Q: Which surface of the target does this binder cover?

A: The target is the divalent cation tolerance protein from Cerasicoccus, and the binder, a nanobody, lies across two helical stretches and their adjoining loops. Every structure and outcome here is a computed prediction, with no experiment behind it.

Q: The target's sequence is: MNPADPKIAIGWTTAPQREVAESIGRALVDQKLVACAQVTGPVTSIYRWQSKLCQEEEFRLILKFSANRQEAVRDALLALHPYDTPQWIVTLADSSSTDYAAWVGGG

The starting nanobody's sequence is: QVQLVESGGGLVQAEGSLRLSCLVSGDVSNVVYMGWYRQAPGKQREFVARIWDFGSTDYADSVRGRFTISKDNSKKTLYLQMGSLQPEDTAVYYCRLGSIVAYWGQGTQVTVSS

This is the structural model for those sequences.
């Protein structure tokens, strides 16, 4: 990785339908907030909410972006997302191939 | 530059109907959904209805079957047709766009008397 390039960040969220995940991903890519949006699933989400065990089918949206855009991506995701409290977790890549990192950082 | 202006609120008797409108002005890119929320006195703002860019609609359980959301893209207007209104529907109703920036209208008061 070029020392001058910002690190790659990976954002994790889910959506209630595949089309919702796709629409959010498309908006973030089109606005150049993220380099890539990947929709996968379905996944089975198992969690406790208001003292009830819940199980739902959801779709995972994975976003790749420069770490220096992390706050802007978070704010946009929260504005776009239908849930009051959506999943939003960001991890930083320890390493990546040089060309891929340059592409993500270039936008 | 983007503004959402709600209209159509007012006082109505129980079992009555109202149609809310939300006029969108300005350019908004990548609108994923348009929706209605409401806030009754002393309560948190709650979701009412949403229409997605791909055409599907969602409704809160409390309004399903009584309210219908629709949009007219040529007029840049979102609608909420509210039927069988009850006193519990009394609230300020807000229009929202789901975009990379959340946009909210100023709200329109709906009051349902018994």
């Amino acid at each position: 990785m070029n020392p001058a390039d910002p690190k790659i960040a990976i954002g994790w969220t889910t959506a209630p339908q595949r089309e919702v995940a796709e629409s959010i991903g498309r908006a973030l890519v089109d606005q150049k907030l993220v380099a890539c949006a990947q929709v996968t699933g379905p996944v089975t989400s198992i969690y406790r909410w208001q003292s009830k065990l819940c199980q739902e089918e959801e779709f995972r949206l994975i976003l790749k972006f420069s770490a220096n855009r992390q706050e802007a991506v978070r704010d946009a995701l929260l504005a776009l997302h239908p849930y009051d409290t959506p999943q939003w977790i960001v991890t930083l890549a320890d390493s990546s191939s040089t060309d891929y990192a340059a592409w993500v950082g270039g936008g | 530059q983007v503004q959402l202006v709600e209209s159509g609120g007012g006082l109505v008797q129980a079992e009555g109907s109202l149609r809310l409108s939300c006029l969108v002005s300005g350019d908004v890119s990548n609108v994923v959904y348009m929706g209605w929320y409401r806030q009754a006195p002393g309560k948190q703002r709650e979701f009412v209805a949403r229409i997605w860019d791909f055409g599907s609609t969602d409704y809160a359980d409390s309004v399903r079957g009584r309210f219908t959301i629709s949009k007219d893209n040529s007029k840049k207007t979102l609608y909420l047709q509210m039927g069988s209104l009850q006193p519990e529907d009394t609230a300020v109703y807000y229009c929202r766009l789901g975009s990379i920036v959340a946009y909210w209208g100023q709200g329109t008061q709906v009051t349902v008397s018994s």

With residues numbered sequentially along each chain, rather than by an antibody scheme, how do the two meet?

A: The nanobody's first binding loop, CDR1, lies along the target from S23 to Q31 and reaches L80. CDR2 covers the target's E19, V20, S23 and P82, while CDR3 meets its Q31, L33, A76 and A79. Each mutant is compared with the current lead, the best design so far, which at first is this starting sequence.

Q: What does R50S do in CDR2?

A: It is predicted to be damaging. Arginine rests against P82 in a target loop, whereas serine makes no lasting contact. The binder's Y33 now leans on that proline, but apparently cannot make up for the long side chain.

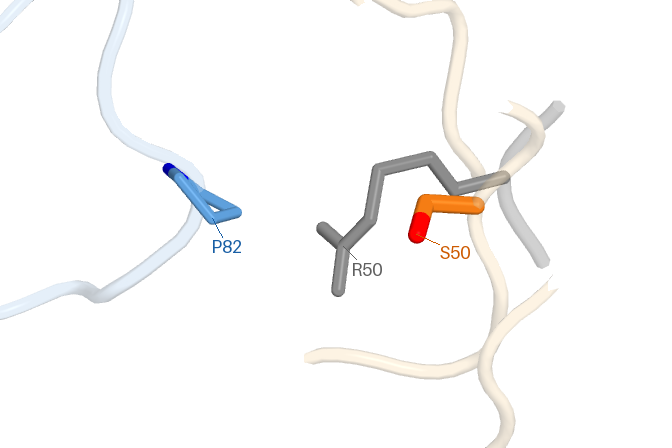
R50S is shown beside target P82, with the old side chain in gray, the new one in orange and the target in blue. Each close-up shows one of several predicted models, with close polar atoms joined by dashes; the text counts only contacts that most of the models share.

Q: What about Y33F in CDR1?

A: This substitution is predicted to be advantageous, and the mutant becomes the current lead. Tyrosine only brushes the target's A79, L80 and H81, and phenylalanine only L80, so the contacts explain little. Dropping the hydroxyl may suit a largely nonpolar patch where it has no evident hydrogen-bond partner.

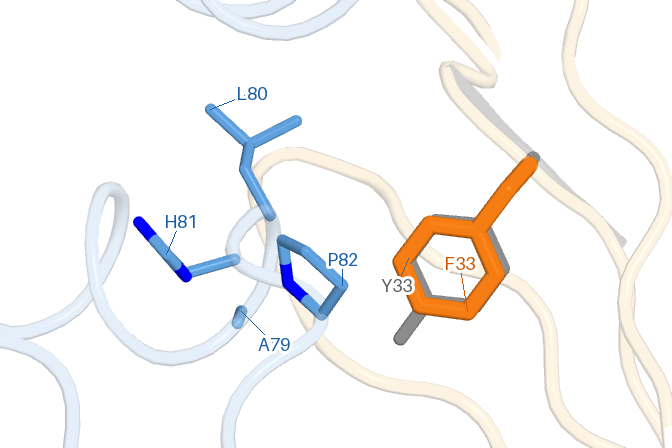
Y33F is shown with target A79, L80, H81 and P82.

Q: How does D53N in CDR2 fare?

A: It is predicted to be damaging. Aspartate and asparagine both hydrogen-bond to S23 on the target's helix. The substitution removes a negative charge while keeping much the same shape, but the contacts do not reveal why that costs anything.

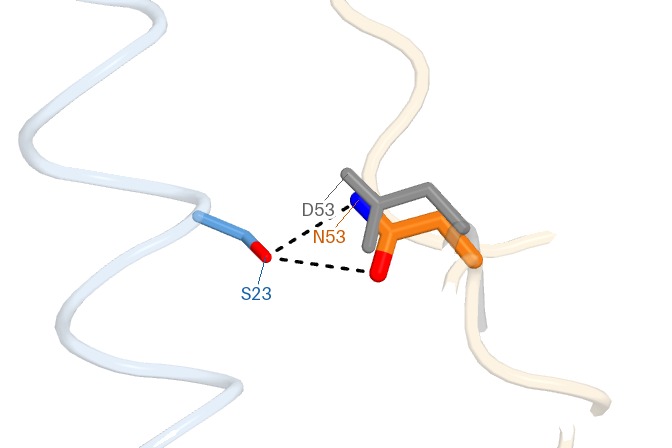
D53N appears next to target S23.

Q: And S99H in CDR3?

A: The prediction is that it is damaging. Serine grazes the target's A76, A79 and L80, and histidine just as lightly meets Q31, A79 and L80. Meanwhile, the binder's N30 loses its hydrogen bond to target Q31, suggesting that the larger ring disturbs a neighboring interaction without adding a firm one.

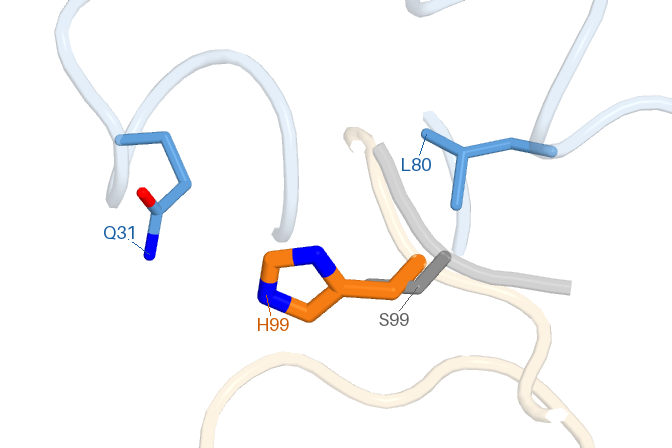
S99H is drawn with target Q31 and L80.

Q: What happens with D53S?

A: This mutant is also predicted to be damaging. Aspartate's hydrogen bond to target S23 gives way to a glancing contact. Serine can form hydrogen bonds, but is probably too short to make this one.

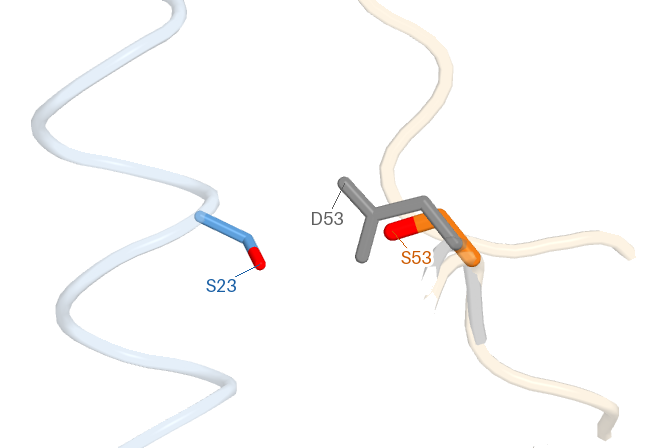
D53S is shown beside target S23.

Q: What is the effect of G98Y in CDR3?

A: It is predicted to be severely damaging. Glycine sits lightly against the target's A79 and L80, and with tyrosine there the nanobody cannot be placed reliably, so its new contacts are unknown. A plausible reading is that a bulky ring has no room so near the helix.

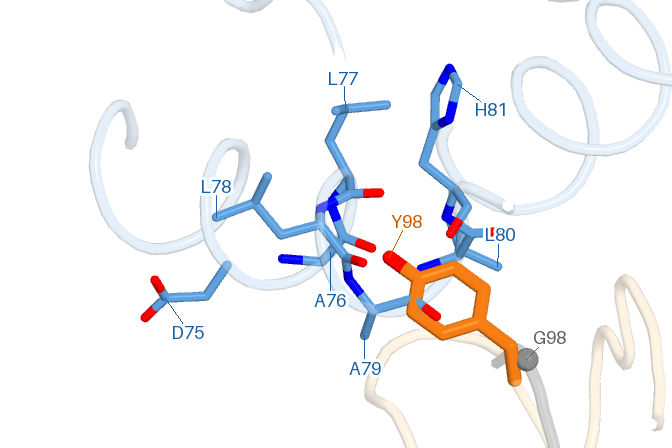
G98Y is laid onto the earlier design's pose, with target D75, A76, L77, L78, A79, L80 and H81.

Q: Back in CDR1, what does F33I do?

A: It is predicted to be highly damaging. Isoleucine skims target L80 just as phenylalanine does, and the binder's R50 even gains a hydrogen bond to the backbone of target P82. These contacts do not account for the loss. Perhaps the flat ring supports the surrounding binder residues in a way a branched side chain cannot.

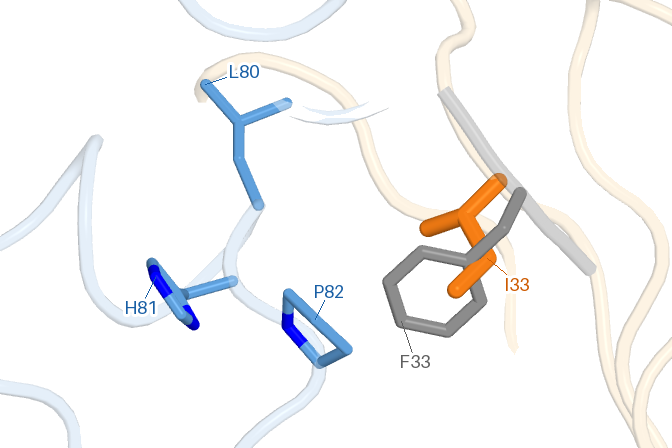
F33I appears with target L80, H81 and P82.

Q: And F33L at the same position?

A: That too is predicted to be severely damaging. No dependable arrangement of the complex emerges, so there is nothing to compare with phenylalanine's light contact with target L80. Together with the isoleucine result, this suggests that hydrophobicity alone is insufficient and that aromatic shape matters.

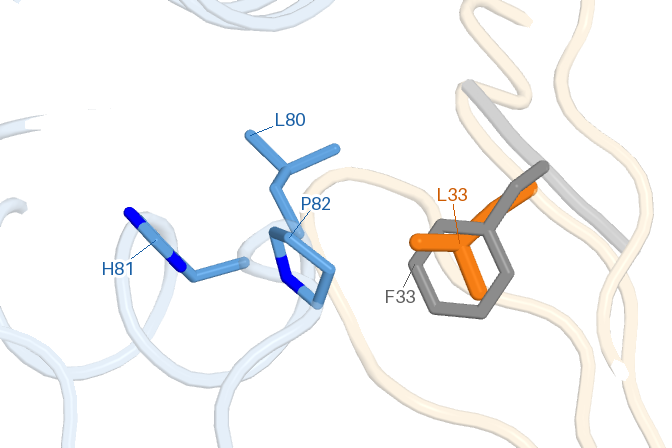
F33L is drawn with target L80, H81 and P82.

Q: How does G98S turn out?

A: It is predicted to be advantageous, and joins Y33F in the current lead. Where glycine only brushes the target's A79 and L80, serine forms a hydrogen bond to the backbone of A79. The position seems to have room for a small polar group, though not for tyrosine's bulk.

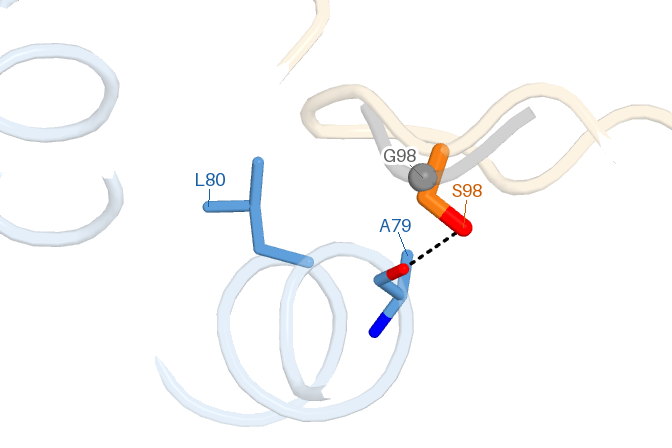
G98S is shown with target A79 and L80.

Q: What about W52Y in CDR2?

A: This substitution is predicted to be advantageous, so the current lead now carries Y33F/W52Y/G98S. Tyrosine lies against the target's V20 and P82, as tryptophan does, and the binder's F33 now presses on target H81. The smaller ring may preserve the nonpolar contact while letting its neighbor settle closer.

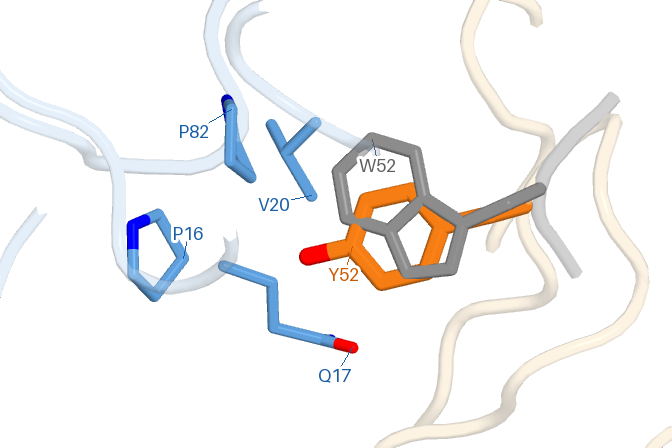
W52Y appears among target P16, Q17, V20 and P82.

Q: What does F54G do in that loop?

A: It is predicted to be damaging. Phenylalanine covers the target's Q17, E19 and V20, while glycine scarcely reaches E19. The binder's S56 gains a hydrogen bond to target Q17, but its S29 loses one to target Q31. Losing the ring's broad surface is the likely cost, and glycine may also loosen the loop.

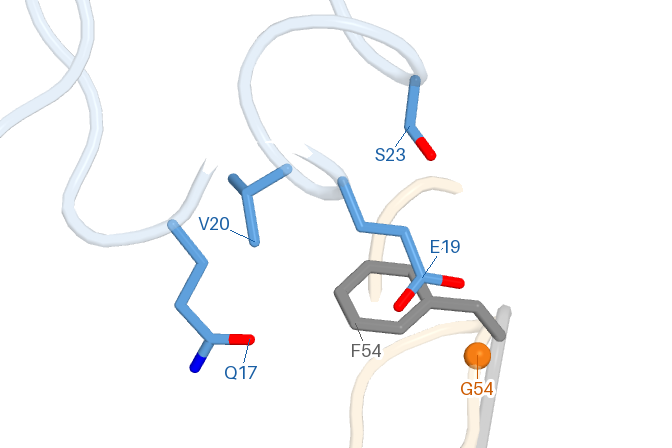
F54G is drawn with target Q17, E19, V20 and S23.

Q: How does D53H compare?

A: It is predicted to be tolerated, with no real change, so the current lead keeps aspartate. Histidine retains the hydrogen bond to target S23 and also rests against that residue. A negative charge therefore seems dispensable here. Since asparagine keeps the bond yet fares worse, histidine's extra packing may compensate for whatever aspartate otherwise provides.

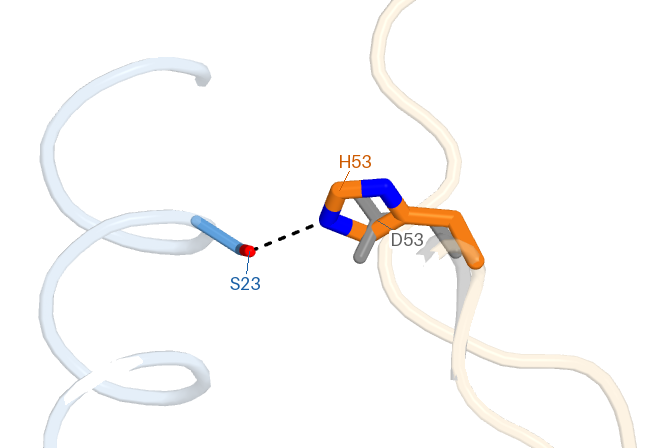
D53H is shown next to target S23.

Q: And R96W in CDR3?

A: The mutant is predicted to be damaging. Arginine hydrogen-bonds to the backbone of target A79, whereas tryptophan finds no stable contact. The binder's A102 also loses its packing against A79, although its S98 gains a hydrogen bond to the backbone of target L80. A long, flexible donor probably reaches this backbone more easily than a rigid ring.

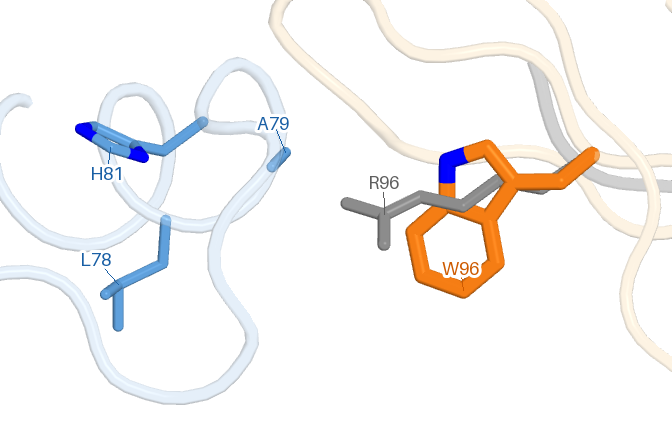
R96W appears with target L78, A79 and H81.

Q: What comes of V32L in CDR1?

A: It is predicted to be damaging. Valine nestles against the target's S23, I24 and L80, bridging the helical stretches. Leucine keeps I24 and L80 but loses S23, and the binder's F33 no longer packs against target H81. Both side chains are hydrophobic, so valine's compact shape appears to be what counts.

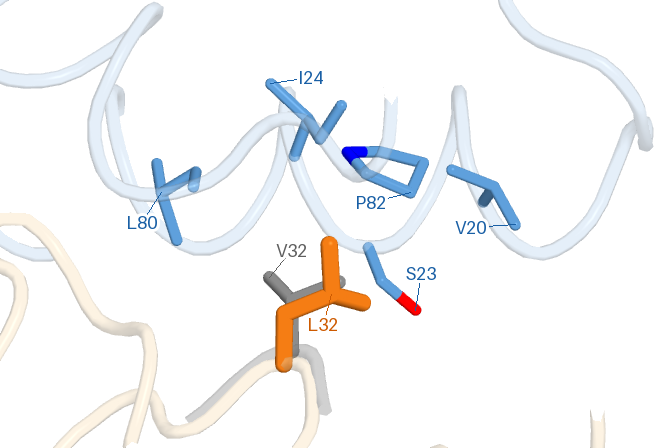
V32L is shown among target V20, S23, I24, L80 and P82.

Q: What about N30R in the same loop?

A: The prediction is again that it is damaging. Asparagine lies against the target's A27, D30 and Q31, hydrogen-bonding to D30 and Q31. Arginine contacts the target's R26, A27 and D30 and forms a salt bridge with D30, but gives up Q31 and brings its positive charge near that of R26. Those costs seem to outweigh the salt bridge.

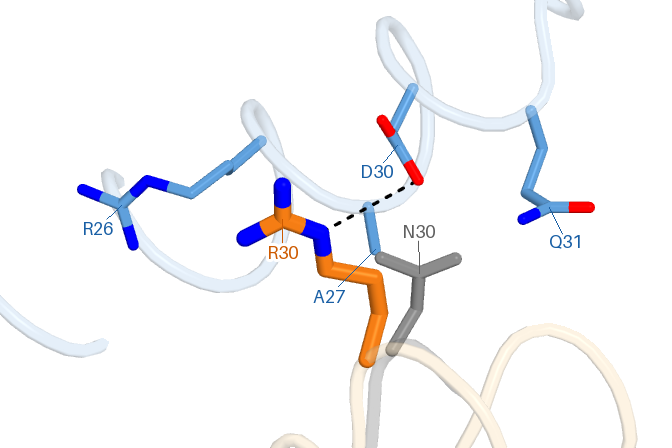
N30R is drawn with target R26, A27, D30 and Q31.

Q: How does I100E in CDR3 fare?

A: It is predicted to be damaging. In the current lead, isoleucine fits against the target's Q31, L33, A76 and L80, and glutamate keeps only Q31. The binder's S29 and N30 also lose their hydrogen bonds to Q31. A charged group probably suits this mostly nonpolar patch poorly and unsettles the polar contacts beside it.

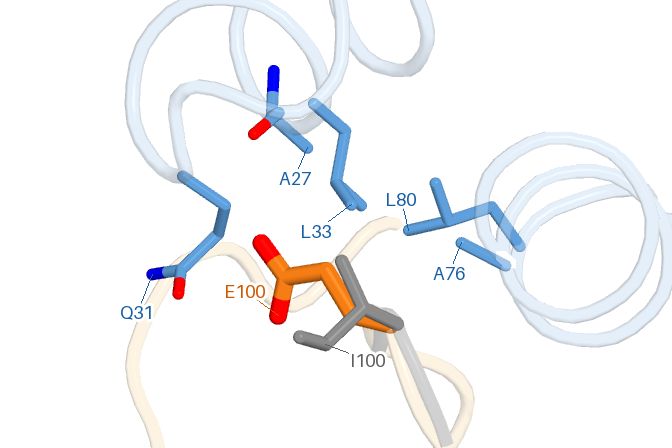
I100E appears with target A27, Q31, L33, A76 and L80.

Q: And I100T?

A: This one is predicted to be tolerated, about level with the current lead, which keeps isoleucine. Threonine maintains the packing against the target's Q31, L33, A76 and L80. It is uncharged and branches near the backbone like isoleucine, which may explain why it fits where glutamate does not.

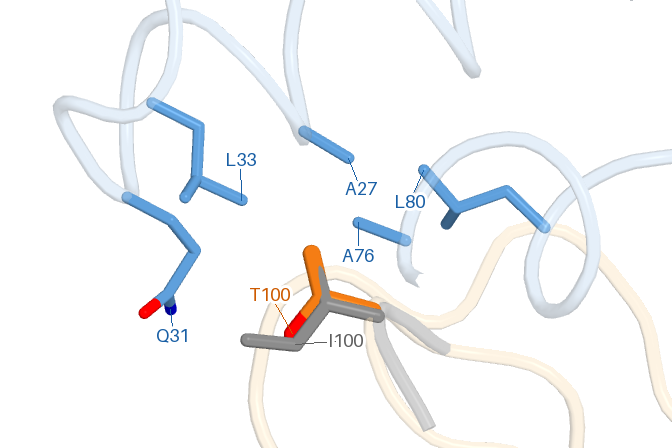
I100T is shown with target A27, Q31, L33, A76 and L80.

Q: What does V101T do next door?

A: It is predicted to be tolerated, making essentially no difference, and is not carried forward. Either side chain only grazes target A79, so exchanging a methyl for a hydroxyl presumably changes little at the interface.

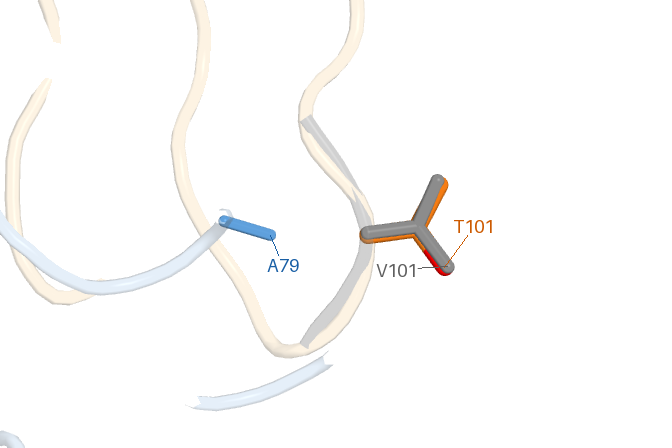
V101T is drawn beside target A79.

Q: And A102V, further along CDR3?

A: It is likewise predicted to be tolerated, with a neutral effect, and alanine stays. Both residues sit against target A79. Valine's added bulk seems to fit, but reaches no new partner.

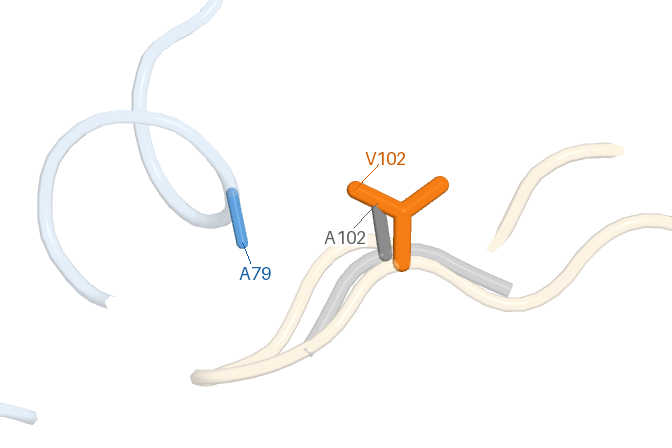
A102V appears beside target A79.

Q: Which design comes out best overall?

A: The nanobody carrying Y33F/W52Y/G98S is predicted to be far better than the starting design, and its interface is modelled with confidence.

Its sequence is: QVQLVESGGGLVQAEGSLRLSCLVSGDVSNVVFMGWYRQAPGKQREFVARIYDFGSTDYADSVRGRFTISKDNSKKTLYLQMGSLQPEDTAVYYCRLSSIVAYWGQGTQVTVSS

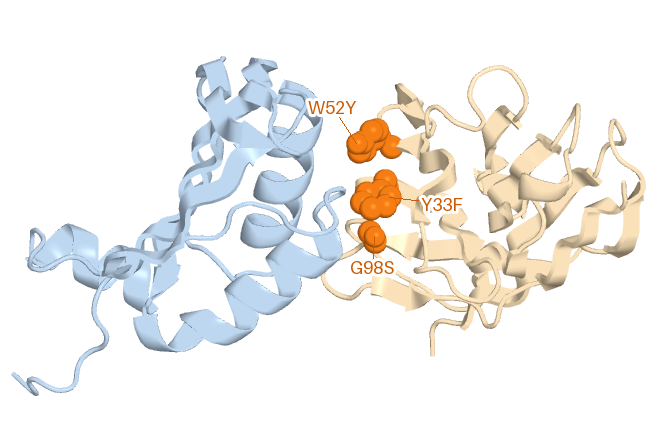
The whole final complex is shown with the target in pale blue, the binder in pale orange and the side chains changed by Y33F/W52Y/G98S as orange spheres.

Q: What does this target want from a binder?

A: The predictions favor closely fitted packing supported by hydrogen bonds. On the binder, that means compact V32 between the helical stretches, phenylalanine at 33 against target H81 and P82, tyrosine at 52 over target V20 and P82, and the F54 ring across target Q17, E19 and V20. Position 100 suits uncharged, branched isoleucine or threonine facing the target's L33, A76 and L80.

For polar contacts, they favor the binder's S29 and N30 at target Q31, with N30 also bonding to target D30, and aspartate or histidine at 53 for target S23. The target's backbone offers partners too: A79 for the binder's R96 and small S98, and P82 for its R50. Binder positions 101 and 102 accept the modest changes tried, without gain.

The predictions disfavor bulky rings at binder positions 96, 98 and 99, branched aliphatic side chains at 33, leucine at 32, asparagine or serine at 53, and cutting back the side chains at 50 or 54. They also argue against a negative charge at 100, facing the nonpolar patch, and a positive one at 30, where reaching the target's D30 also means approaching its R26.